# Mutating a nanobody against a Limnohabitans carrier domain

The surface this nanobody covers is a patchwork of the target's N-terminus, an acidic stretch where a helix runs into a loop, and one face of a long helix near the C-terminus. The target is a carrier domain-containing protein from an unclassified Limnohabitans. All structures and binding outcomes here come from computational prediction, and none is measured in the laboratory.

Target sequence: MELIKDNVRNQIASLLQEHMDIDPVLALQDTLFTELHKDFDSLSLLELQLLLEKEFEMEFDGLDRTAKMPTNVSEMADALIREHVLYLQRQAKKQIAKPDKSSESAAG

Starting nanobody: QVQLQESGGGLVQAGGSLRLSCAASGNTVSTNAMGWYRQAPGKEREFVAAIYRGGWTHYADSVKGRFTISRDNAKNTVYLQMNSLKPEDTAVYYCASIRRGYWGQGTQVTVSS

Computed backbone of the complex, before any changes:
Amino acid sequence: MELIKDNVRNQIASLLQEHMDIDPVLALQDTLFTELHKDFDSLSLLELQLLLEKEFEMEFDGLDRTAKMPTNVSEMADALIREHVLYLQRQAKKQIAKPDKSSESAAG
Amino acid sequence: QVQLQESGGGLVQAGGSLRLSCAASGNTVSTNAMGWYRQAPGKEREFVAAIYRGGWTHYADSVKGRFTISRDNAKNTVYLQMNSLKPEDTAVYYCASIRRGYWGQGTQVTVSS
């Protein structure tokens, strides 16, 4: 499944249903998180962020300090996609010694 | 320790196609996010495509619709199908275990006009 907004929105709704018992139909209508669950707070948002980091095998470097925190599924999807691009750029700059060092291939 | 080996690079005319392969050691392809990066002369290494354990895929805007990443878990191999190649696709292409930061040696792709 390609990492595009609609697919990411569906995955977010699925995670909200599984982990927070939120109705995915209402979530996909971009209902505010606080209207979907009255106790939705910053810890709920952190939990969602950690679930997404696991799903997409990435690490957020934090949300843009000048951007508002996501308040609905579409805003969270946009944030994820933006953070995913930044993550891939950071990984492109990492350098590791070539993996073909002969410890496994030595005649032995 | 992960070992990654790319193959399938070469010289091709613009509009042509190539298929790159990345053979990985162990269970790497089924258990890790795998990807392709490329580096053109005088430029920084840039992201091309990724495939994740859950089957998610992602592409750089410059290659969307032309390149397709896939994997064969039984062969522990990742592929990059490159169609409609352009001279600006000329680069060394690297296979990577993205999160773990392991890289192959790279394979040269040269697209002539």

Residues are numbered sequentially along each chain, without an antibody numbering scheme. Every mutation is in the nanobody, and each step is compared with the reference, the best design so far.

## Step 1: Ile98His

Ile98, in CDR3, rests against the target's Leu88 and Gln91, and its backbone hydrogen-bonds to Gln91. The Ile98His variant is dropped, with weaker predicted binding. Histidine touches the target's Tyr87 but gives up isoleucine's contacts. A polar ring probably suits this leucine-bearing helix face less well.

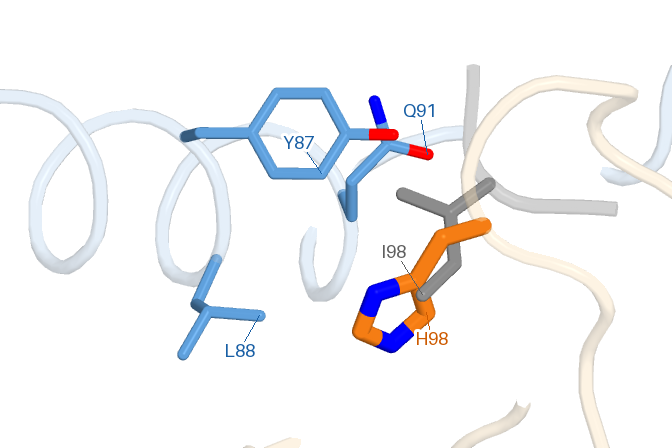
Ile98His, with the old side chain in gray, the new one in orange and the target's Tyr87, Leu88 and Gln91 in blue. Each close-up shows one of several predicted models, with close polar atoms joined by dashes; the discussion ignores those that don't recur across predictions.

## Step 2: Thr57Tyr

Thr57, in CDR2, pairs its backbone with those of the target's Met1 and Leu3. The Thr57Tyr variant appears in the model to bind more strongly, and becomes the reference. The backbone hydrogen bonds remain, and the ring now lies against the target's Met1 and Glu2, plausibly burying more of the N-terminus.

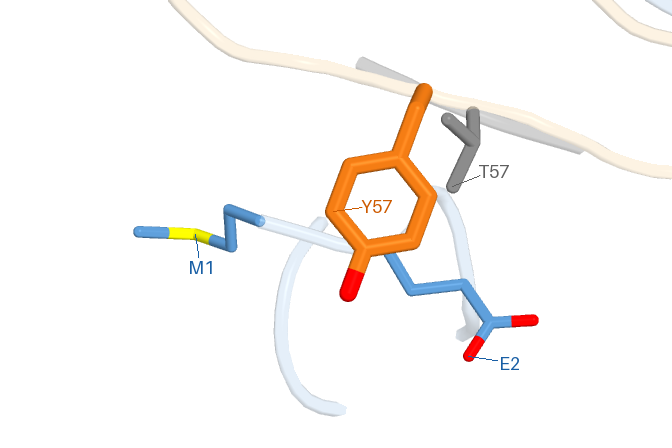
Thr57Tyr beside the target's Met1 and Glu2.

## Step 3: Arg99Phe

Arg99, in CDR3, forms a salt bridge with the target's Glu59. Incorporating Arg99Phe is expected to leave affinity about the same, so the reference stays. The ring spreads over the target's Glu57, Met58, Glu59, His84 and Tyr87. This packing may just offset the lost salt bridge and hydrogen bonds lost elsewhere.

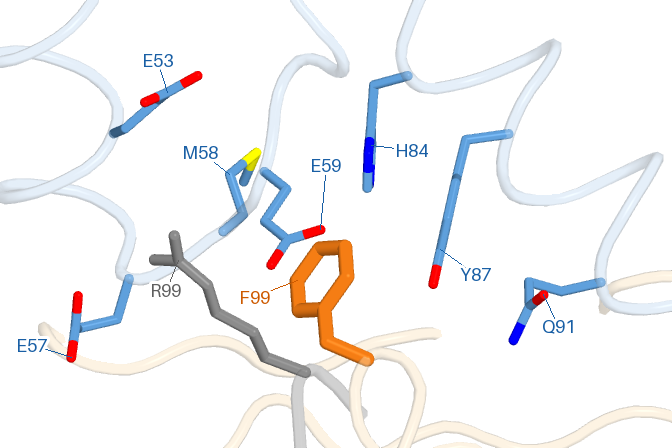
Arg99Phe among the target's Glu57, Met58, Glu59, His84 and Tyr87.

## Step 4: Arg99His

Histidine now replaces the same arginine, the partner of the target's Glu59. Predicted affinity is flat, and arginine is retained. His99 touches the target's Glu57 and Tyr87, hydrogen-bonding to the backbone of the former and to the latter. Again, a ring's contacts seem a fair trade for the salt bridge.

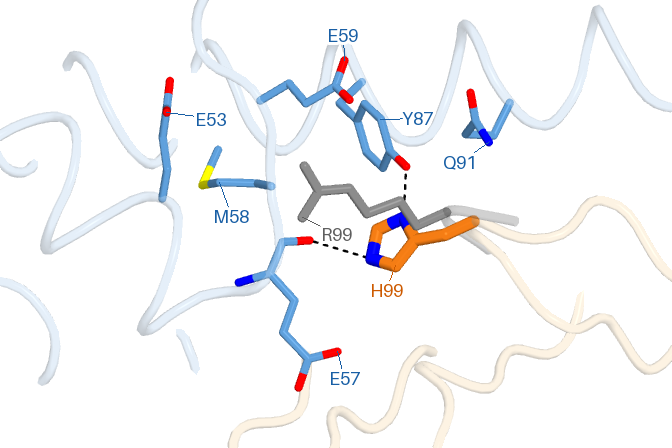
Arg99His near the target's Glu57, Glu59 and Tyr87.

## Step 5: Gly54Arg

Gly54, in CDR2, only grazes the target's Glu57. Modelled binding after Gly54Arg is better than that of the reference, and the mutation joins Thr57Tyr. Arginine lies along the target's Glu55 and forms a salt bridge with it. The likely benefit is a complementary charge where there was no side chain.

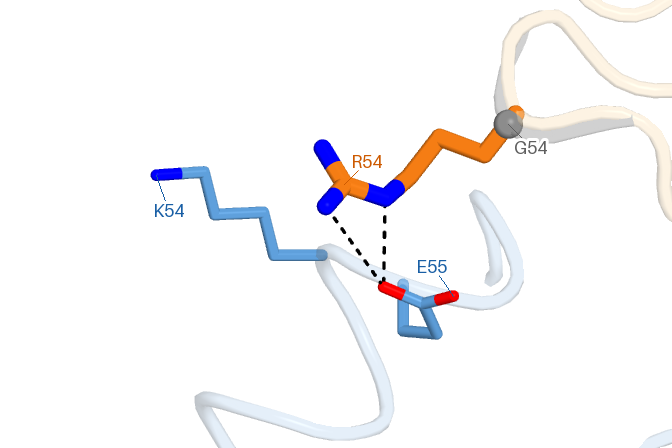
Gly54Arg next to the target's Lys54 and Glu55.

## Step 6: Tyr57His

Tyr57 covers the target's Met1 and Glu2 and pairs its backbone with Met1 and Leu3. The Tyr57His variant is predicted to bind worse and is set aside. Histidine keeps the same partners, so its contacts do not explain the decline. Its smaller ring may cover less, and the nanobody's Trp56 also stops leaning on the target's Glu55.

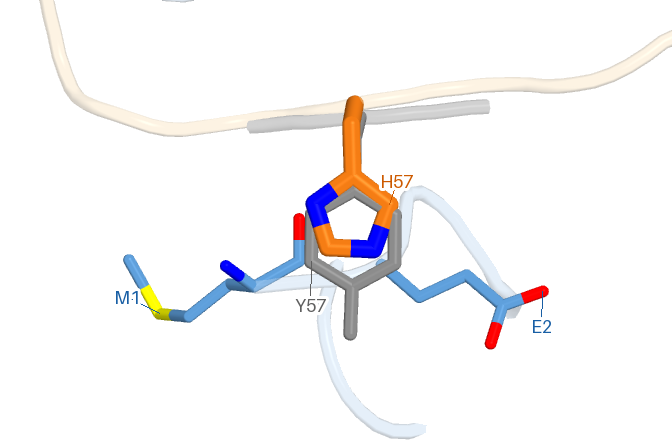
Tyr57His with the target's Met1 and Glu2.

## Step 7: Ala33Ser

Ala33, in CDR1, sits against the target's Glu57 and hydrogen-bonds to it through the backbone. It seems from the model that Ala33Ser binds less strongly, so alanine stays. Serine keeps the backbone bond but loses the packing. Its hydroxyl finds no partner on the target and may be costly to bury.

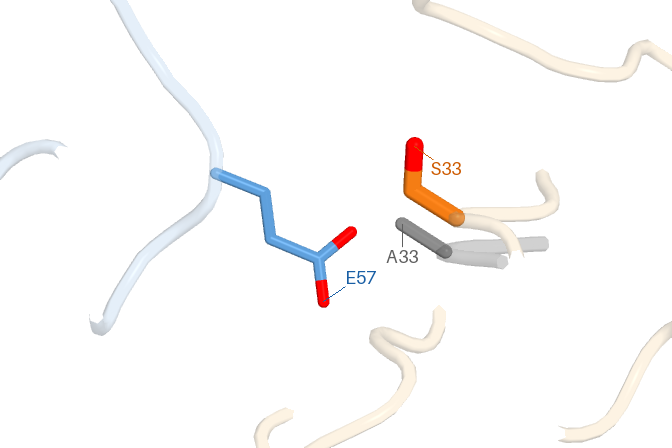
Ala33Ser alongside the target's Glu57.

## Step 8: Tyr52Trp + Ile98Phe

Tyr52, in CDR2, contacts the target's Phe56, Glu57 and His84, hydrogen-bonding to the histidine, while Ile98 meets the target's Leu88 and Gln91. Incorporating both mutations sharply reduces predicted affinity, and the pair is rejected.

Trp52 bonds to the backbone of the target's Phe56 instead of to His84. Phe98 touches the target's Tyr87 and Leu88 but loses Gln91, and the nanobody's Ala33 parts from the target's Glu57. The larger rings may fit poorly, though neither can be blamed alone.

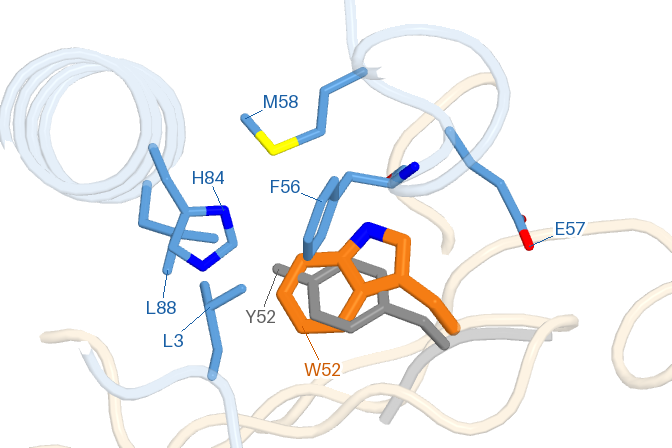
Tyr52Trp amid the target's Phe56, Glu57 and His84.

## Step 9: Trp56Phe

Trp56, in CDR2, nestles among the target's Met1, Glu2, Leu3, Asn7, Gln11, Glu55 and Phe56, and hydrogen-bonds to Glu55. Predicted affinity falls steeply with Trp56Phe, and the reference stands. Phenylalanine reaches only the target's Met1, Gln11 and Phe56. It presumably underfills the site, and it has no ring NH to donate a hydrogen bond.

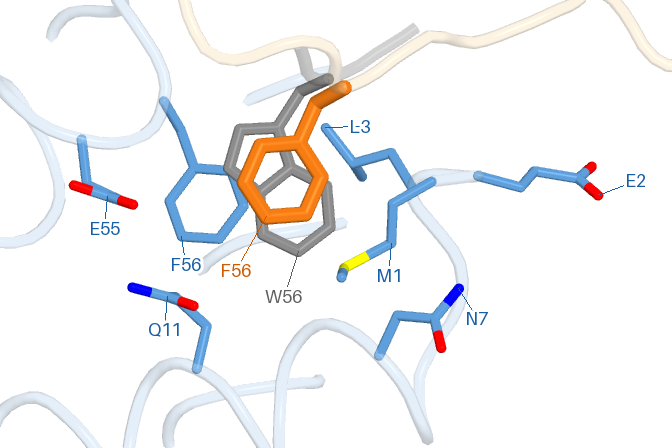
Trp56Phe surrounded by the target's Met1, Leu3, Asn7, Gln11, Glu55 and Phe56.

## Step 10: Trp56Arg

Arginine next replaces this tryptophan, which spans the target's N-terminus and Glu55. Computed binding is far worse than that of the reference, so tryptophan remains. Arg56 forms a salt bridge with the target's Glu55 and a hydrogen bond with Gln11, but abandons Met1, Glu2, Leu3 and Asn7. Polar bonds apparently cannot replace the broad indole surface.

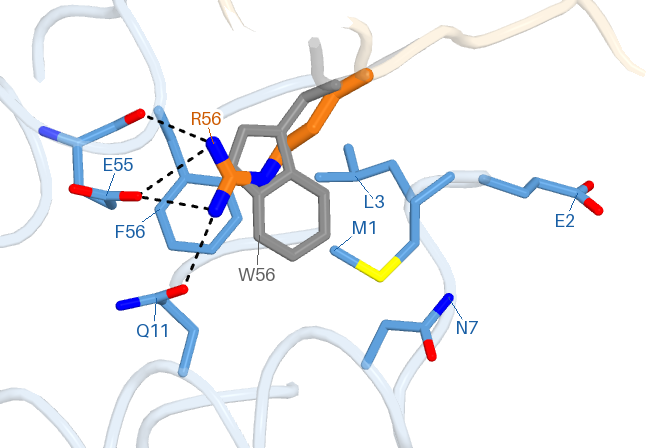
Trp56Arg with the target's Met1, Leu3, Gln11, Glu55 and Phe56.

## Step 11: Tyr52His + Ile98Asp

Tyr52 lies against the target's Phe56, Glu57 and His84, and Ile98 against its Leu88 and Gln91. This variant is discarded, as it is predicted to bind far worse. The nanobody shifts on the target, His52 loses the target's His84, and Asp98 ends up near the target's Glu57. Repulsion between like charges could contribute, but the two mutations' effects cannot be separated.

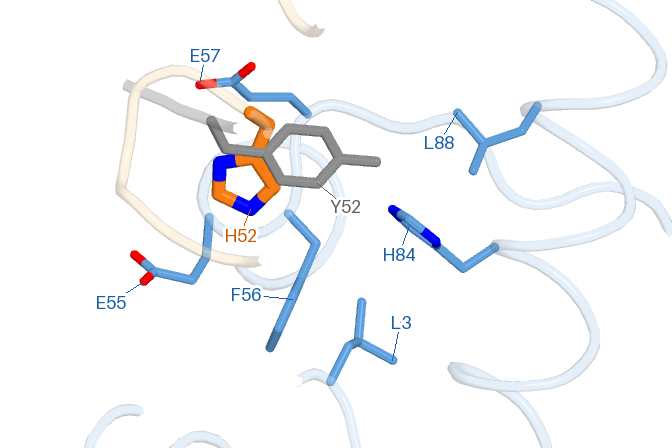
Tyr52His in the vicinity of the target's Phe56, Glu57 and His84.

## Step 12: Ile98Thr

Here Ile98 alone changes, at its seat on the target's Leu88 and Gln91. The model suggests that Ile98Thr binds much less strongly, and isoleucine is kept. Threonine hardly reaches the target's Tyr87 and Gln91, and the nanobody's framework residues Tyr37 and Trp103 lose contacts with the same helix. Threonine shares isoleucine's branching, so size and nonpolar character are probably what count.

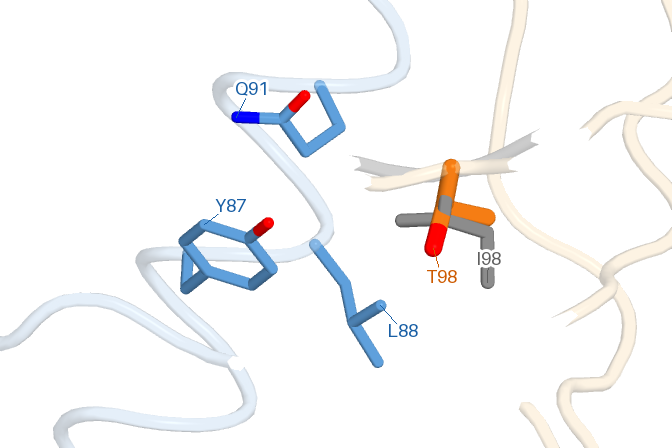
Ile98Thr facing the target's Tyr87, Leu88 and Gln91.

## Step 13: Gly55His

Gly55, in CDR2, makes a backbone hydrogen bond with the target's Met1. Incorporating Gly55His is expected to reduce affinity, so it is not adopted. The bond survives, but histidine adds no contact, and the neighboring Trp56 no longer rests on the target's Glu55. The loop may prefer glycine's conformational freedom.

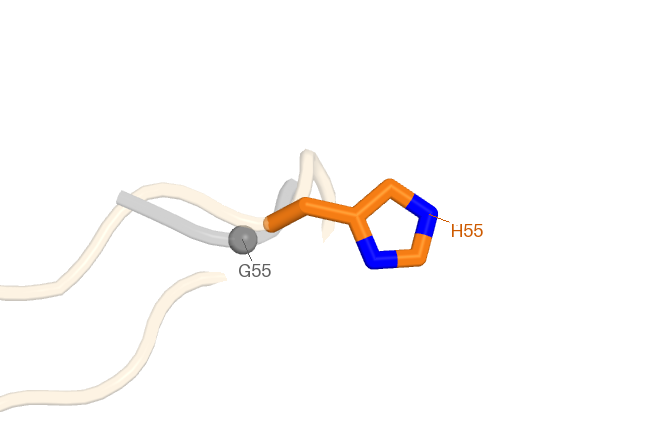
Gly55His, with no target residue close enough to be drawn.

## Step 14: Arg99Ile

Arg99 still holds its salt bridge to the target's Glu59. Predicted affinity goes down with Arg99Ile, leaving the reference unchanged. Isoleucine touches only the target's Glu57. Unlike phenylalanine and histidine, it misses the target's Tyr87, which may be why it fails to repay the lost bridge.

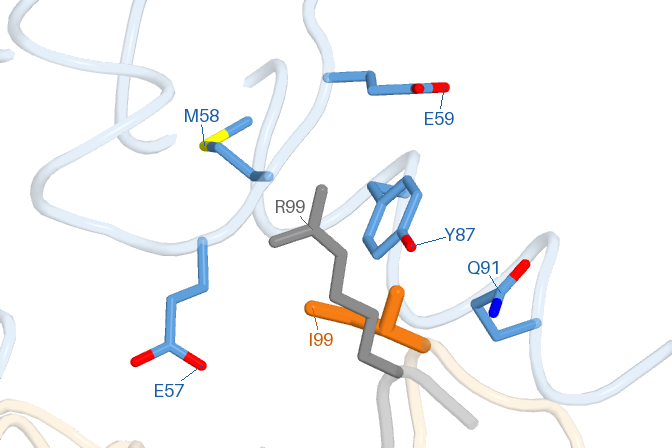
Arg99Ile near the target's Glu57, Glu59 and Tyr87.

## Step 15: Arg54Gly + Gly55Lys

Arg54 pairs with the target's Glu55, and Gly55 bonds to the backbone of the target's Met1. With the positive charge moved one position along, modelled binding is worse, and the pair is dropped. Lys55 touches the target's Met1 and hydrogen-bonds to Gln11, but the salt bridge is gone. Given step 5, removing arginine probably accounts for at least part of the loss.

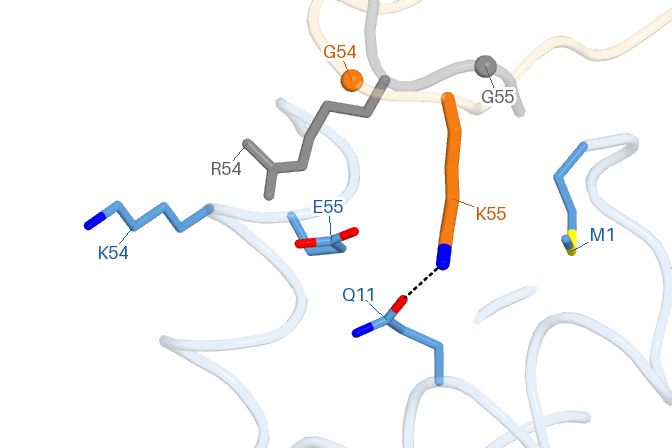
Arg54Gly + Gly55Lys with the target's Met1, Gln11, Lys54 and Glu55.

## Step 16: His58Leu + Arg99Phe

His58, in CDR2, touches the target's Leu3 and His84, while Arg99 bridges to the target's Glu59. This variant is a keeper, predicted to bind better, and it becomes the reference.

Leu58 sits between the target's Leu3 and Leu88, and Phe99 meets the target's Glu57 and Tyr87. The nanobody's Ala50 and Ile98 gain contacts on the long helix, while its Ala33 lets go of the target's Glu57. A more continuous nonpolar patch is a plausible cause. Arg99Phe was neutral on an earlier reference, which hints at a role for leucine, but His58Leu is never tested alone.

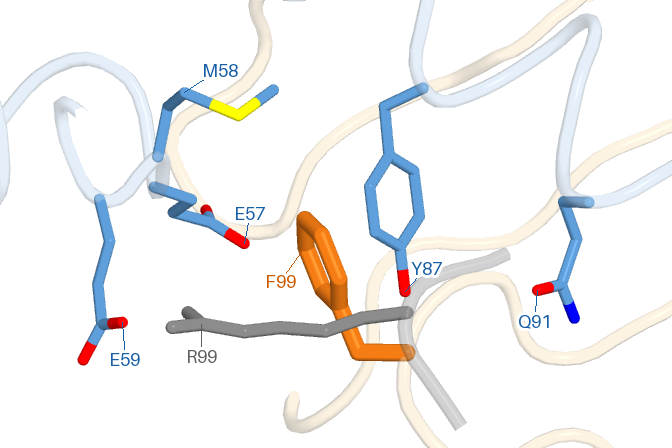
Arg99Phe beside the target's Glu57, Glu59 and Tyr87.

## Step 17: Tyr52His + Tyr57His

In the new reference, Tyr52 contacts the target's Glu57 and His84, and Tyr57 covers its Met1 and Glu2. The double variant appears to bind far less strongly in the model, so both tyrosines stay. The histidines keep these partners and even add hydrogen bonds, but the nanobody's Tyr37, Ala50 and Ile98 lose packing on the long helix. Tyr57His was already unfavorable alone, and the share due to Tyr52His is unknown.

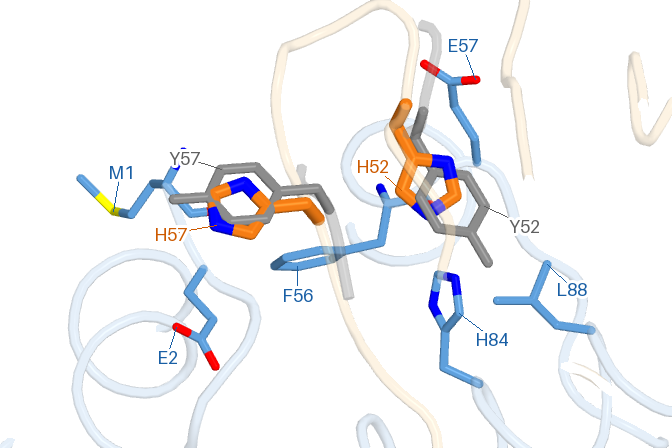
Tyr52His + Tyr57His with the target's Met1, Glu2, Phe56, Glu57 and His84.

## Step 18: Gly101Gln

Gly101, in CDR3, just brushes the target's Gln91. Incorporating Gly101Gln is expected to make little difference to affinity, and glycine remains. Glutamine hydrogen-bonds to the target's Gln91, but the nanobody's Ile98 loses its own bond to that residue, and Tyr37 loses contact with it. The changes seem to cancel.

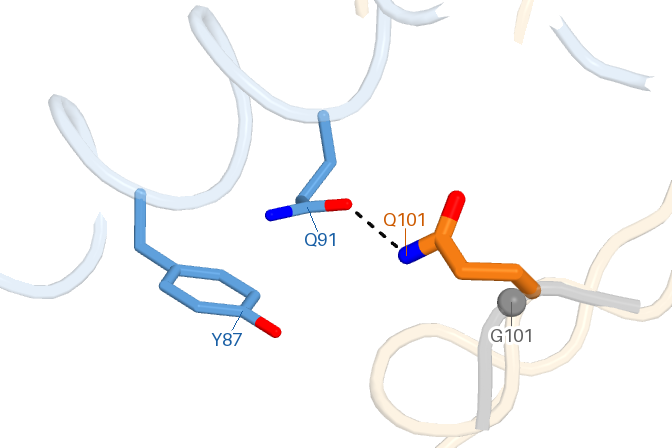
Gly101Gln close to the target's Tyr87 and Gln91.

## Step 19: Trp56Ser + Phe99Val

Trp56 fills the site between the target's N-terminus and Phe56, and Phe99 lies on its Glu57 and Tyr87. Predicted affinity drops heavily, and the pair is rejected. Ser56 retains only the target's Leu3, Val99 scarcely contacts anything, and the nanobody's Gly55 loses its bond to the target's Met1. Both smaller side chains probably leave gaps, though their shares are unresolved.

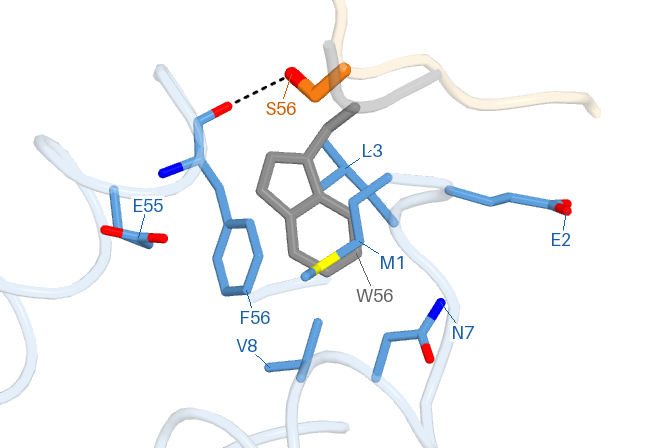
Trp56Ser among the target's Met1, Leu3, Asn7, Glu55 and Phe56.

## The resulting design

The best design is the reference from step 16, carrying Gly54Arg + Thr57Tyr + His58Leu + Arg99Phe. It is predicted to bind far better than the starting nanobody, and its interface is modelled with confidence.

Final nanobody: QVQLQESGGGLVQAGGSLRLSCAASGNTVSTNAMGWYRQAPGKEREFVAAIYRRGWYLYADSVKGRFTISRDNAKNTVYLQMNSLKPEDTAVYYCASIFRGYWGQGTQVTVSS

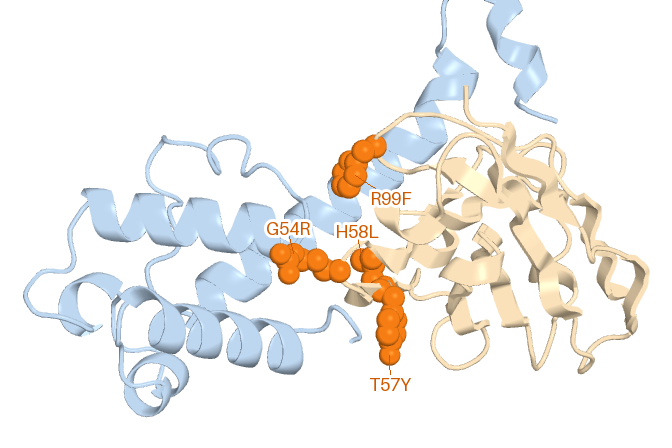
The final complex, with the target in pale blue, the nanobody in pale orange and the side chains that differ from the start as orange spheres.

## What this target wants from a binder

At the target's N-terminus, the predictions favor large aromatic side chains on CDR2. Tryptophan at position 56 spans the site from the target's Met1 to Phe56, and every replacement tried does far worse. Tyrosine is preferred at 57, and the backbones at 55 and 57 pair with the target's first residues.

At the acidic stretch, they favor arginine at 54, opposite the target's Glu55. The salt bridge from position 99 is dispensable if a ring takes its place and reaches the target's Glu57 and Tyr87. Tyrosine at 52 seems worth keeping, although it is only ever changed alongside another residue.

Around the target's Leu88, they favor nonpolar side chains: isoleucine at 98 and, in combination with phenylalanine at 99, leucine at 58.

The predictions argue against polar residues at 98, small or branched aliphatic ones at 99, histidine at 57, and enlarging the nanobody's Ala33 or Gly55. Throughout, a new hydrogen bond or salt bridge tends not to help when it costs existing packing.